Designing a nanobody against a clostridial Hpt domain protein

A tryptophan sits on a helical face of the target, an Hpt domain-containing protein from Clostridia, among glutamines, tyrosines and glutamates. The binder facing it is a nanobody of 125 residues. All structures and outcomes here are computed rather than measured, with effects on binding judged from models of the complex.

Target sequence: MDAKEKEILMDAGIDVDGGIERCMGNEALYKKLIKRIWQDTNYQEVLSGMEAGSMDQVLKAAHTLKGISGNLGFTRLYEITEEIVKQIREEHYEEIGDKIAELTENYEKVMSALDKTGNH

Starting nanobody: QVQLVESGGGSVQAGGSLRLSCAASGSTSLVEAMGWFRQAPGKEREGVAALRTKDGDTYYANSVKGRFTVSLDNAKNTVYLQMNSLKPEDTALYYCAANLNRFLRLLEPQSYLYWGQGTQVTVSA

Structure prediction before any mutation:
Amino acid sequence: MDAKEKEILMDAGIDVDGGIERCMGNEALYKKLIKRIWQDTNYQEVLSGMEAGSMDQVLKAAHTLKGISGNLGFTRLYEITEEIVKQIREEHYEEIGDKIAELTENYEKVMSALDKTGNH
Amino acid sequence: QVQLVESGGGSVQAGGSLRLSCAASGSTSLVEAMGWFRQAPGKEREGVAALRTKDGDTYYANSVKGRFTVSLDNAKNTVYLQMNSLKPEDTALYYCAANLNRFLRLLEPQSYLYWGQGTQVTVSA
Repeated sequence: MDAKEKEILMDAGIDVDGGIERCMGNEALYKKLIKRIWQDTNYQEVLSGMEAGSMDQVLKAAHTLKGISGNLGFTRLYEITEEIVKQIREEHYEEIGDKIAELTENYEKVMSALDKTGNH
Repeated sequence: QVQLVESGGGSVQAGGSLRLSCAASGSTSLVEAMGWFRQAPGKEREGVAALRTKDGDTYYANSVKGRFTVSLDNAKNTVYLQMNSLKPEDTALYYCAANLNRFLRLLEPQSYLYWGQGTQVTVSA
């Protein structure tokens, strides 16, 4: 991975070095794994759950996206989904809409960076 | 909360044409992509044609390129599949699908949350 590609990914909140380290230093494996996000439906299940008013659906999808994000080094997505899960479990919904907006912004940053770097 | 209802399937001789329709209802403003999929007996469901609802970009499987056209009527929330020069190999149950995320792969069945019940297309030799 060249320095420009790594900079683009890191600017989007992707912990590339940590992700490769968790793959035992196998960069090719790491790049294969991050491409799986293009088929993951949990982000759209969060959106669908919010539209339906189903906090159970939002919780389940956000919790799954949090696990995926942690494994792939999507650090901002991990932090945002962790907070969404926490707010729902504590039944404190006053800021949930703001957190969903933040989730959307950061999800799009990650996906745009993967697209720009050819990680499909 | 998107509902999809397909129509327009039927039987036709090879070389013929059919037009499939898929009417979407519910939270249709959230839909970012719609696609057509098909499943023949004994085969896996495969992507046929899809489009992005916001910009109209279209995508086709190689096997149907040049023969099939996908289009969207935003006013009716209806996606169409015009199928020309039909072959016996096109015989399948055709499904309409929708997703809420513009980044997902448009011809991959795994990318889609919402599905119709399907409409049968049969092409005889």

Numbering is sequential along each chain, without an antibody scheme. Each step changes the nanobody and is compared with the working design, the best so far.

What happens when Asn99Met and Ser111Thr are made together in the CDR3 loop? Predicted affinity falls sharply. In the starting design, Asn99 grazes the target's Gln44, and Ser111 forms a backbone hydrogen bond with that glutamine. Both replacements are bulkier, but the variant has no reliable pose in which to look for crowding. The starting sequence remains the working design.

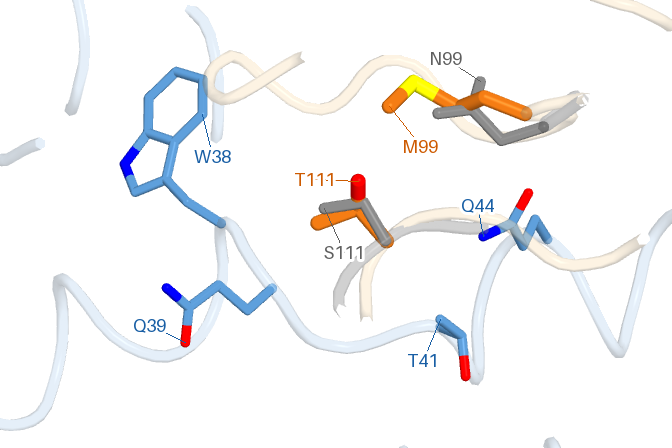
Ser111Thr and Asn99Met overlaid on the earlier pose near target Trp38, Gln39, Thr41 and Gln44, with old side chains gray, new ones orange and target residues blue. Dashes in these pictures mark polar contacts in a single prediction; the description keeps to bonds found in a majority of the models.

How does the nanobody respond to Lys54Arg in CDR2 with Arg105Pro in CDR3? It is predicted to bind far worse, and both are dropped. Lys54 has no lasting contact with the target, whereas Arg105 rests against the target's Trp38 and His120. Proline removes a long side chain and constrains the backbone, making it the likelier cause, though no dependable pose emerges to support this.

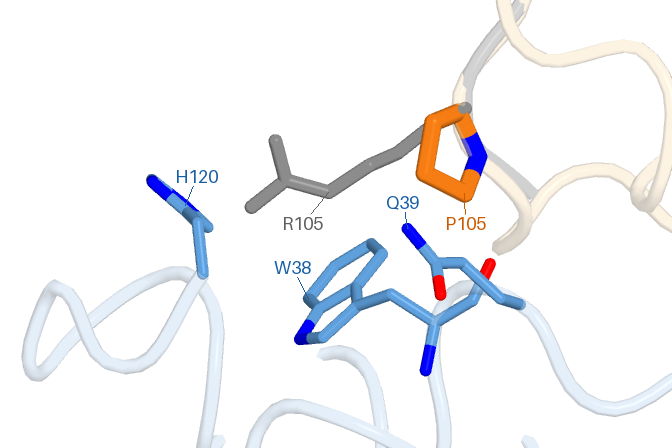
Arg105Pro overlaid on the earlier pose beside target Trp38, Gln39 and His120.

What do Leu100Met and Ser111Val do to CDR3? The modelled interaction gets much weaker, and neither is kept. Both original residues make backbone hydrogen bonds with the target's Gln44, and Leu100 also leans on the target's Ser48. Such bonds can survive a side-chain swap, but flexible methionine or branched valine might reposition the loop that presents them. The variant's placement is too uncertain to tell.

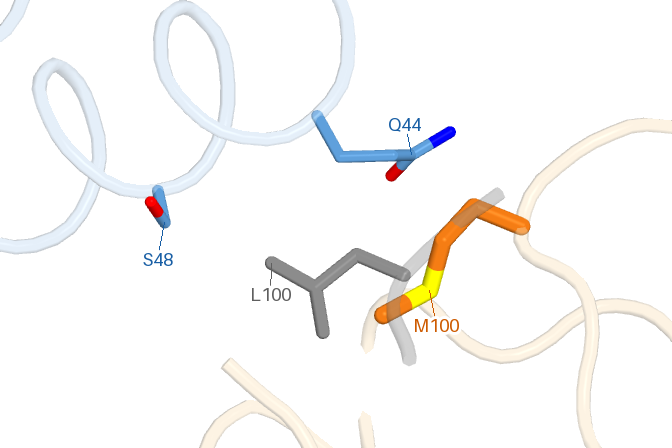
Leu100Met with target Gln44 and Ser48.

What about two lysines in CDR3, Asn101Lys and Arg105Lys? The pair is predicted to be severely damaging and is discarded. Asn101 nestles among the target's Tyr43, Gln44 and Tyr107, hydrogen bonding to the last, and a long, charged lysine may fit there poorly. Lysine at 105 keeps the charge but lacks the flat guanidinium group with which arginine can lie against aromatic rings. Without a trustworthy pose, either could be responsible.

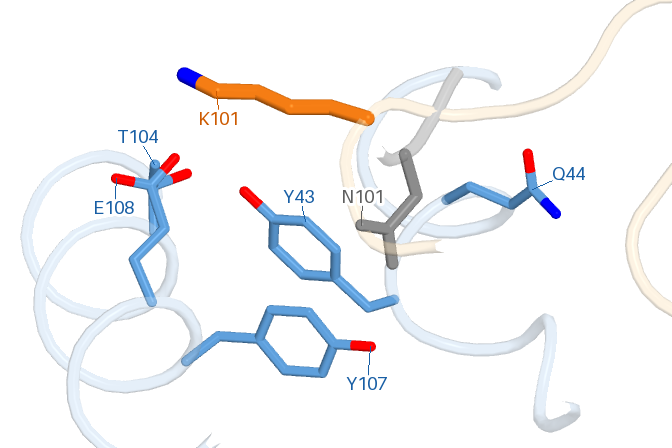
Asn101Lys overlaid on the earlier pose among target Tyr43, Gln44, Tyr107 and Glu108.

How does Leu30Trp in CDR1 fare alongside Leu100Asn in CDR3? Predicted affinity decreases greatly, so both leucines stay. Leu30 lies against the target's Glu51, and Leu100 sits by the target's Gln44 and Ser48. Tryptophan demands much more room, while asparagine gives up a nonpolar surface. Either could disturb this end of the site, and the model finds no convincing arrangement.

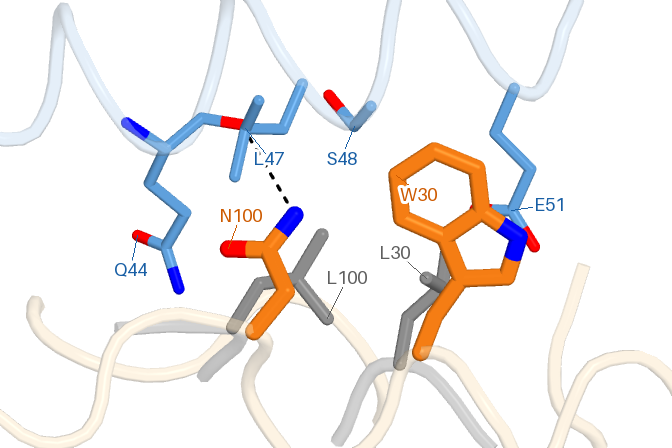
Leu100Asn and Leu30Trp near target Gln44, Leu47, Ser48 and Glu51.

What follows from Arg102Gly, Leu104Asn and Ser111Lys, all in CDR3? The nanobody is predicted to bind much worse, and the set is rejected. Arg102 only brushes the target's Glu108, but Leu104 covers the target's Trp38 and Gln39, and Ser111 bonds to its Gln44. Glycine may loosen the loop, asparagine offers less nonpolar surface, and lysine needs far more space than serine. No clear pose separates these possibilities.

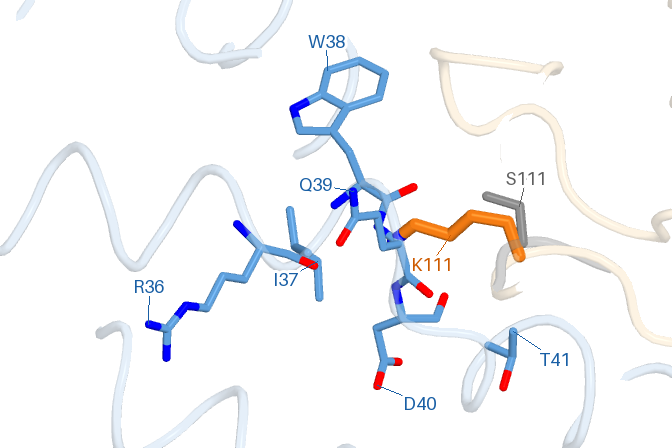
Ser111Lys overlaid on the earlier pose near target Trp38, Gln39, Asp40 and Thr41.

What is the effect of Asn99Arg, Ser111Lys and Tyr114Trp in the same loop? Predicted affinity falls steeply, and the working design stands. Asn99 and Ser111 both meet the target's Gln44, so two long, positive side chains might crowd that area. Tyr114 hydrogen bonds to the target's Ser48, and tryptophan has no hydroxyl to offer it. These remain inferences, as the variant cannot be placed reliably.

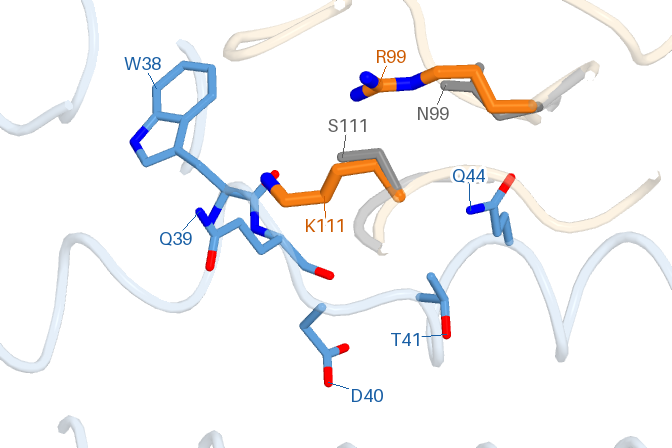
Ser111Lys and Asn99Arg overlaid on the earlier pose near target Gln39, Thr41 and Gln44.

What if CDR3 moves an aromatic ring, through Leu104Tyr and Tyr114Leu? The modelled interaction becomes far weaker, and neither change survives. Tyrosine may be too large for the spot Leu104 occupies against the target's Trp38 and Gln39. Leucine at 114 has no polar group for the target's Ser48. The complex is too poorly defined to show which matters more.

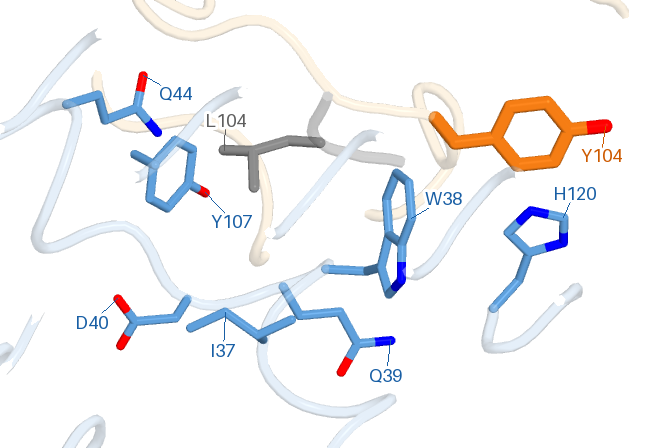
Leu104Tyr overlaid on the earlier pose among target Trp38, Gln39, Gln44 and Tyr107.

How do Arg102Lys, Arg105Gln and Leu113Phe work together in CDR3? They are predicted to be very damaging and are set aside. Lysine keeps the charge near the target's Glu108, but glutamine shortens and neutralizes the side chain beside the target's Trp38 and His120. Phenylalanine puts a rigid ring where Leu113 meets the target's Gln44 and Glu45. Again, there is no credible pose to inspect.

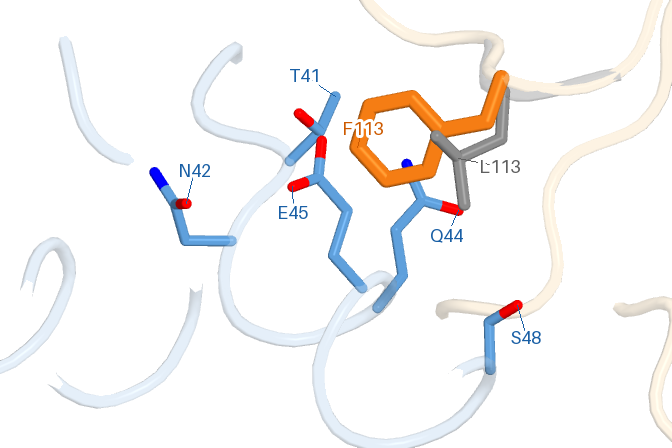
Leu113Phe overlaid on the earlier pose near target Gln44, Glu45 and Ser48.

What comes of Asn99Glu, Arg105Pro and Pro109Ala in CDR3? Predicted affinity decreases by a wide margin, and all are dropped. Asn99 hardly reaches the target's Gln44, and Pro109 makes no steady contact, though it may shape the loop. Removing one proline and adding another at the contact with the target's Trp38 could reshape CDR3. As in the earlier Arg105Pro variant, no stable placement is found.

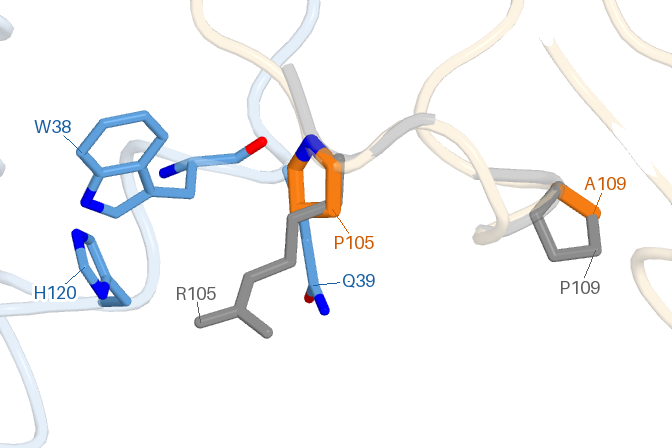
Arg105Pro and Pro109Ala overlaid on the earlier pose near target Trp38, Gln39 and His120.

What do two glutamines bring, Glu32Gln in CDR1 and Leu104Gln in CDR3? Predicted affinity rises, and this variant becomes the working design. Position 32 has no regular target contact before or after. Where Leu104 rested on the target's Trp38 and Gln39, Gln104 hydrogen bonds to the backbone of Trp38. Elsewhere, the nanobody's Gln1 gains a backbone hydrogen bond with the target's Glu51, Asn99 settles against the target's Gln44, and Leu100 reaches its Leu47.

Glutamine's amide may suit the backbone here, with a reach that the asparagine tried earlier lacks. However, that variant carried other changes, and removing the charge at 32 could also contribute.

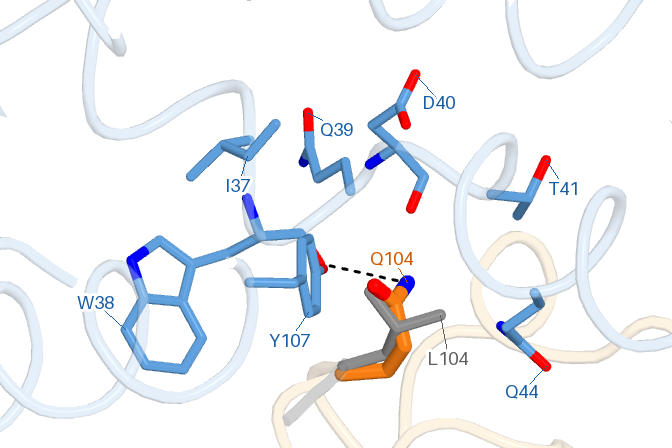
Leu104Gln among target Trp38, Gln39, Asp40, Gln44 and Tyr107.

On this background, what do Arg105Ala and Gln110Leu do in CDR3? The design is predicted to bind far worse, so neither is adopted. Arg105 lies against the target's Trp38, and alanine removes most of that side chain. Gln110 only skims the target's Gln39 and Thr41, polar neighbours that leucine may suit less well. The variant's pose is unresolved, leaving both explanations open.

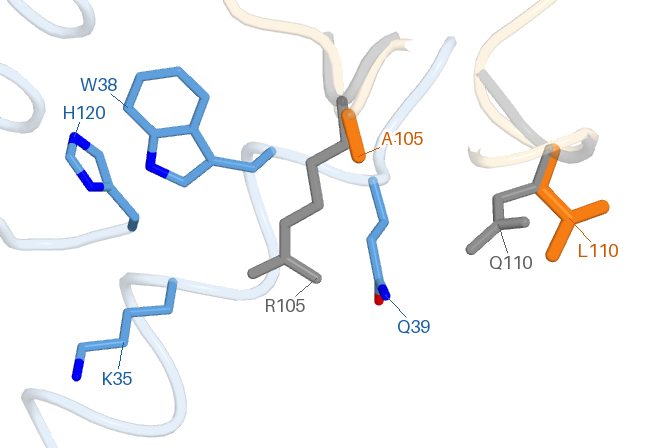
Gln110Leu and Arg105Ala overlaid on the earlier pose near target Lys35, Trp38, Gln39 and His120.

What happens with Asn99Met, Asn101Ser and Ser111Thr in CDR3? The modelled interaction gets stronger, and all three enter the working design. Met99 touches the target's Gln44 more lightly than asparagine did. Ser101 stays against the target's Tyr43 and Gln44 but lets go of its Tyr107. The nanobody's Gln104 now hydrogen bonds to that tyrosine and to the backbone of the target's Asp40. Thr111 retains the backbone bond with Gln44 and adds contact with the target's Gln39.

Asn99Met and Ser111Thr were predicted to be severely damaging in the first step, so their effect depends on context. The smaller Ser101 may leave room for Gln104, but no variant isolates it.

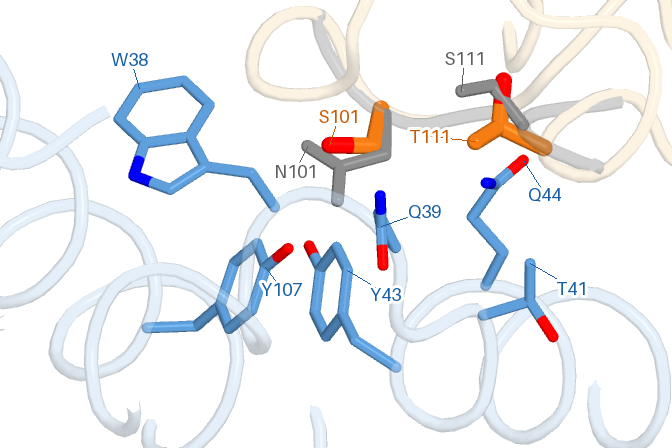
Asn101Ser and Ser111Thr with target Gln39, Tyr43, Gln44 and Tyr107.

How does CDR3 take Thr111Lys with Tyr114Asn? Predicted affinity falls a long way, and both are left behind. Thr111 fits against the target's Gln39 while bonding to its Gln44, a spot that may be too tight for lysine. Asparagine can form hydrogen bonds but may be too short to reach the target's Ser48 as Tyr114 does. No well-defined complex is available to check either idea.

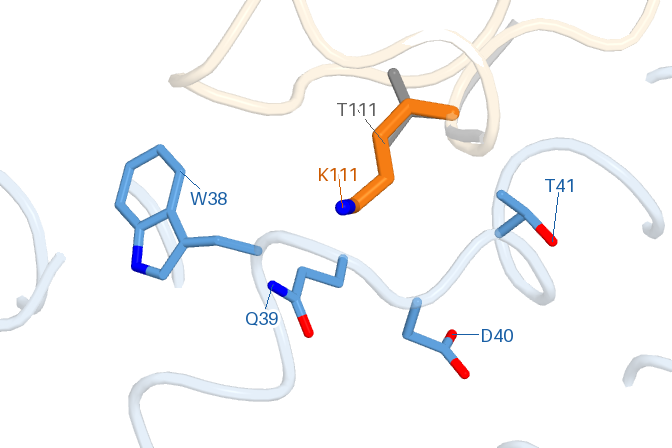
Thr111Lys overlaid on the earlier pose near target Trp38, Gln39, Asp40 and Thr41.

What results from Ser27Lys in CDR1 with Leu100Met and Arg105His in CDR3? Predicted affinity decreases, and the working design is retained. The nanobody adopts a different pose. Ser27 was hydrogen bonded to the target's Glu51, but Lys27 finds no steady partner despite its positive charge. Leu100 held the target's Gln44, Leu47 and Ser48, whereas Met100 merely grazes its Met24 and Leu29.

Arg105 lightly touched the target's Lys35, Trp38, Gln39 and His120. His105 instead lies against its Gly67, Gly70 and Asn71, with a backbone hydrogen bond to Asn71. These new contacts apparently do not make up for leaving the original site.

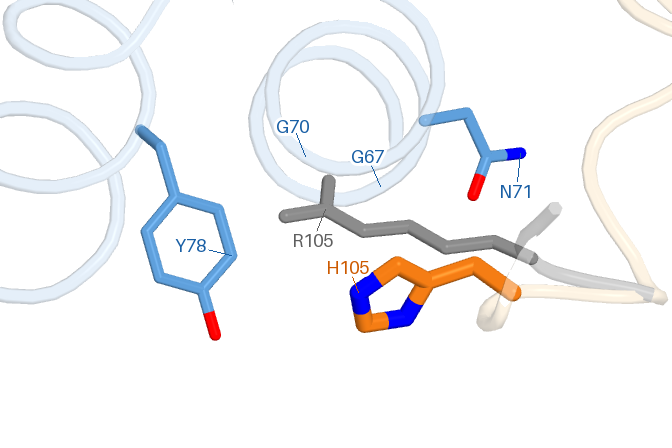
Arg105His with target Gly67, Gly70, Asn71 and Tyr78, the old binder overlaid on the new pose.

What do Phe103Tyr and Thr111His do in CDR3? They are predicted to be highly damaging and are not carried forward. Phe103 sits among the target's Trp38, Glu108, Met111 and Ser112, where an added hydroxyl may lack room or a partner. Histidine brings a ring to the position where threonine meets the target's Gln39 and Gln44. The pose is too doubtful to assign the loss to either.

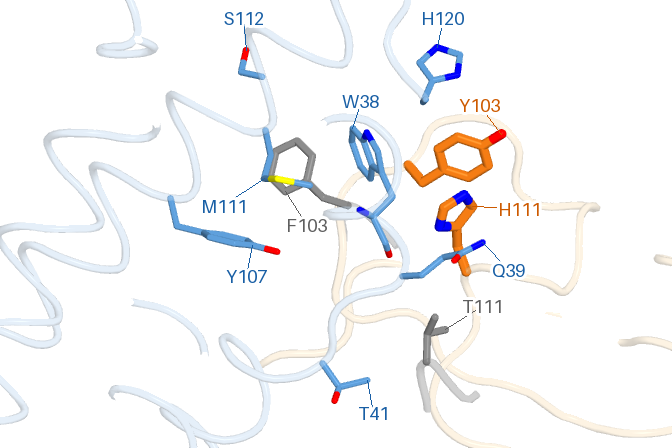
Phe103Tyr and Thr111His near target Trp38, Gln39, Tyr107, Met111 and Ser112.

What about Arg52Asn in CDR2 with Glu108His in the nanobody's CDR3? Predicted affinity increases, and both join the working design. Neither original residue has a steady target contact. Asn52 has none either, and His108 just brushes the target's Gln39. Nearby, Ser101 takes over the hydrogen bond to the target's Tyr107 from Gln104, which gains bonds to the target's Gln44 and the backbone of its Trp38. The changed residues' own contacts do not explain the gain, which may come indirectly from loop shape or charge.

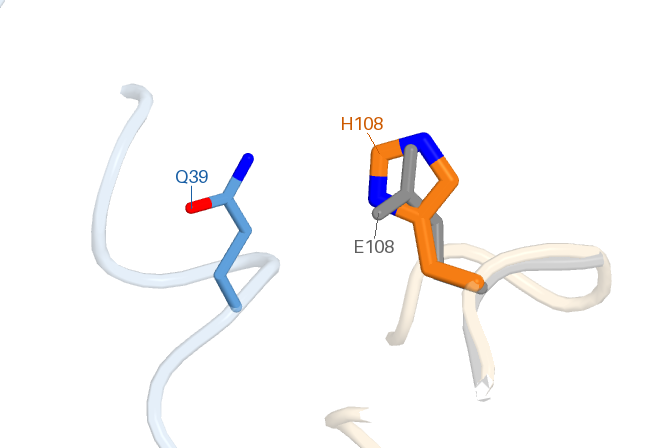
The nanobody's Glu108His beside target Gln39.

This is the best design overall, predicted to bind far better than the start and with a confidently modelled interface. It carries Glu32Gln, Arg52Asn, Asn99Met, Asn101Ser, Leu104Gln, Glu108His and Ser111Thr.

Final nanobody: QVQLVESGGGSVQAGGSLRLSCAASGSTSLVQAMGWFRQAPGKEREGVAALNTKDGDTYYANSVKGRFTVSLDNAKNTVYLQMNSLKPEDTALYYCAAMLSRFQRLLHPQTYLYWGQGTQVTVSA

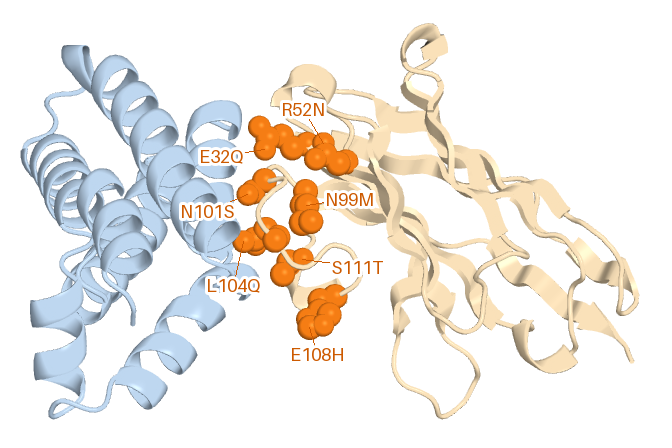
The whole final complex, with the target pale blue, the nanobody pale orange and side chains that differ from the start shown as orange spheres.

For this target, the predictions favor a CDR3 that surrounds the target's Gln44 and covers its Trp38. The nanobody's nonpolar contacts come from Leu100, against target Gln44, Leu47 and Ser48, from Leu113, against Gln44, and from Phe103, against Trp38, Tyr107, Glu108 and Met111. Small hydroxyl-bearing residues suit 101 and 111, with serine bonding to target Tyr107 and threonine fitting beside Gln39. Glutamine at 104 links to target Gln44 and the backbones of Trp38 and Asp40.

The predictions also favor keeping Arg102 for a salt bridge with the target's Glu108, and Arg105 for its contacts with target Trp38 and Gln39 and its bonds to the backbones of Lys35 and Trp38. At the other end, Tyr114 bonds to target Ser48, while the nanobody's Gln1, Ser27 and Leu30 gather around target Glu51.

They disfavor lysine at 101, bulky residues at 111, tyrosine at 103 or 104, and the replacements tried for Leu100, Arg105 and Tyr114. Every step combined several changes, so these preferences are inferences about combinations, and a change disfavored in one setting may be useful in another.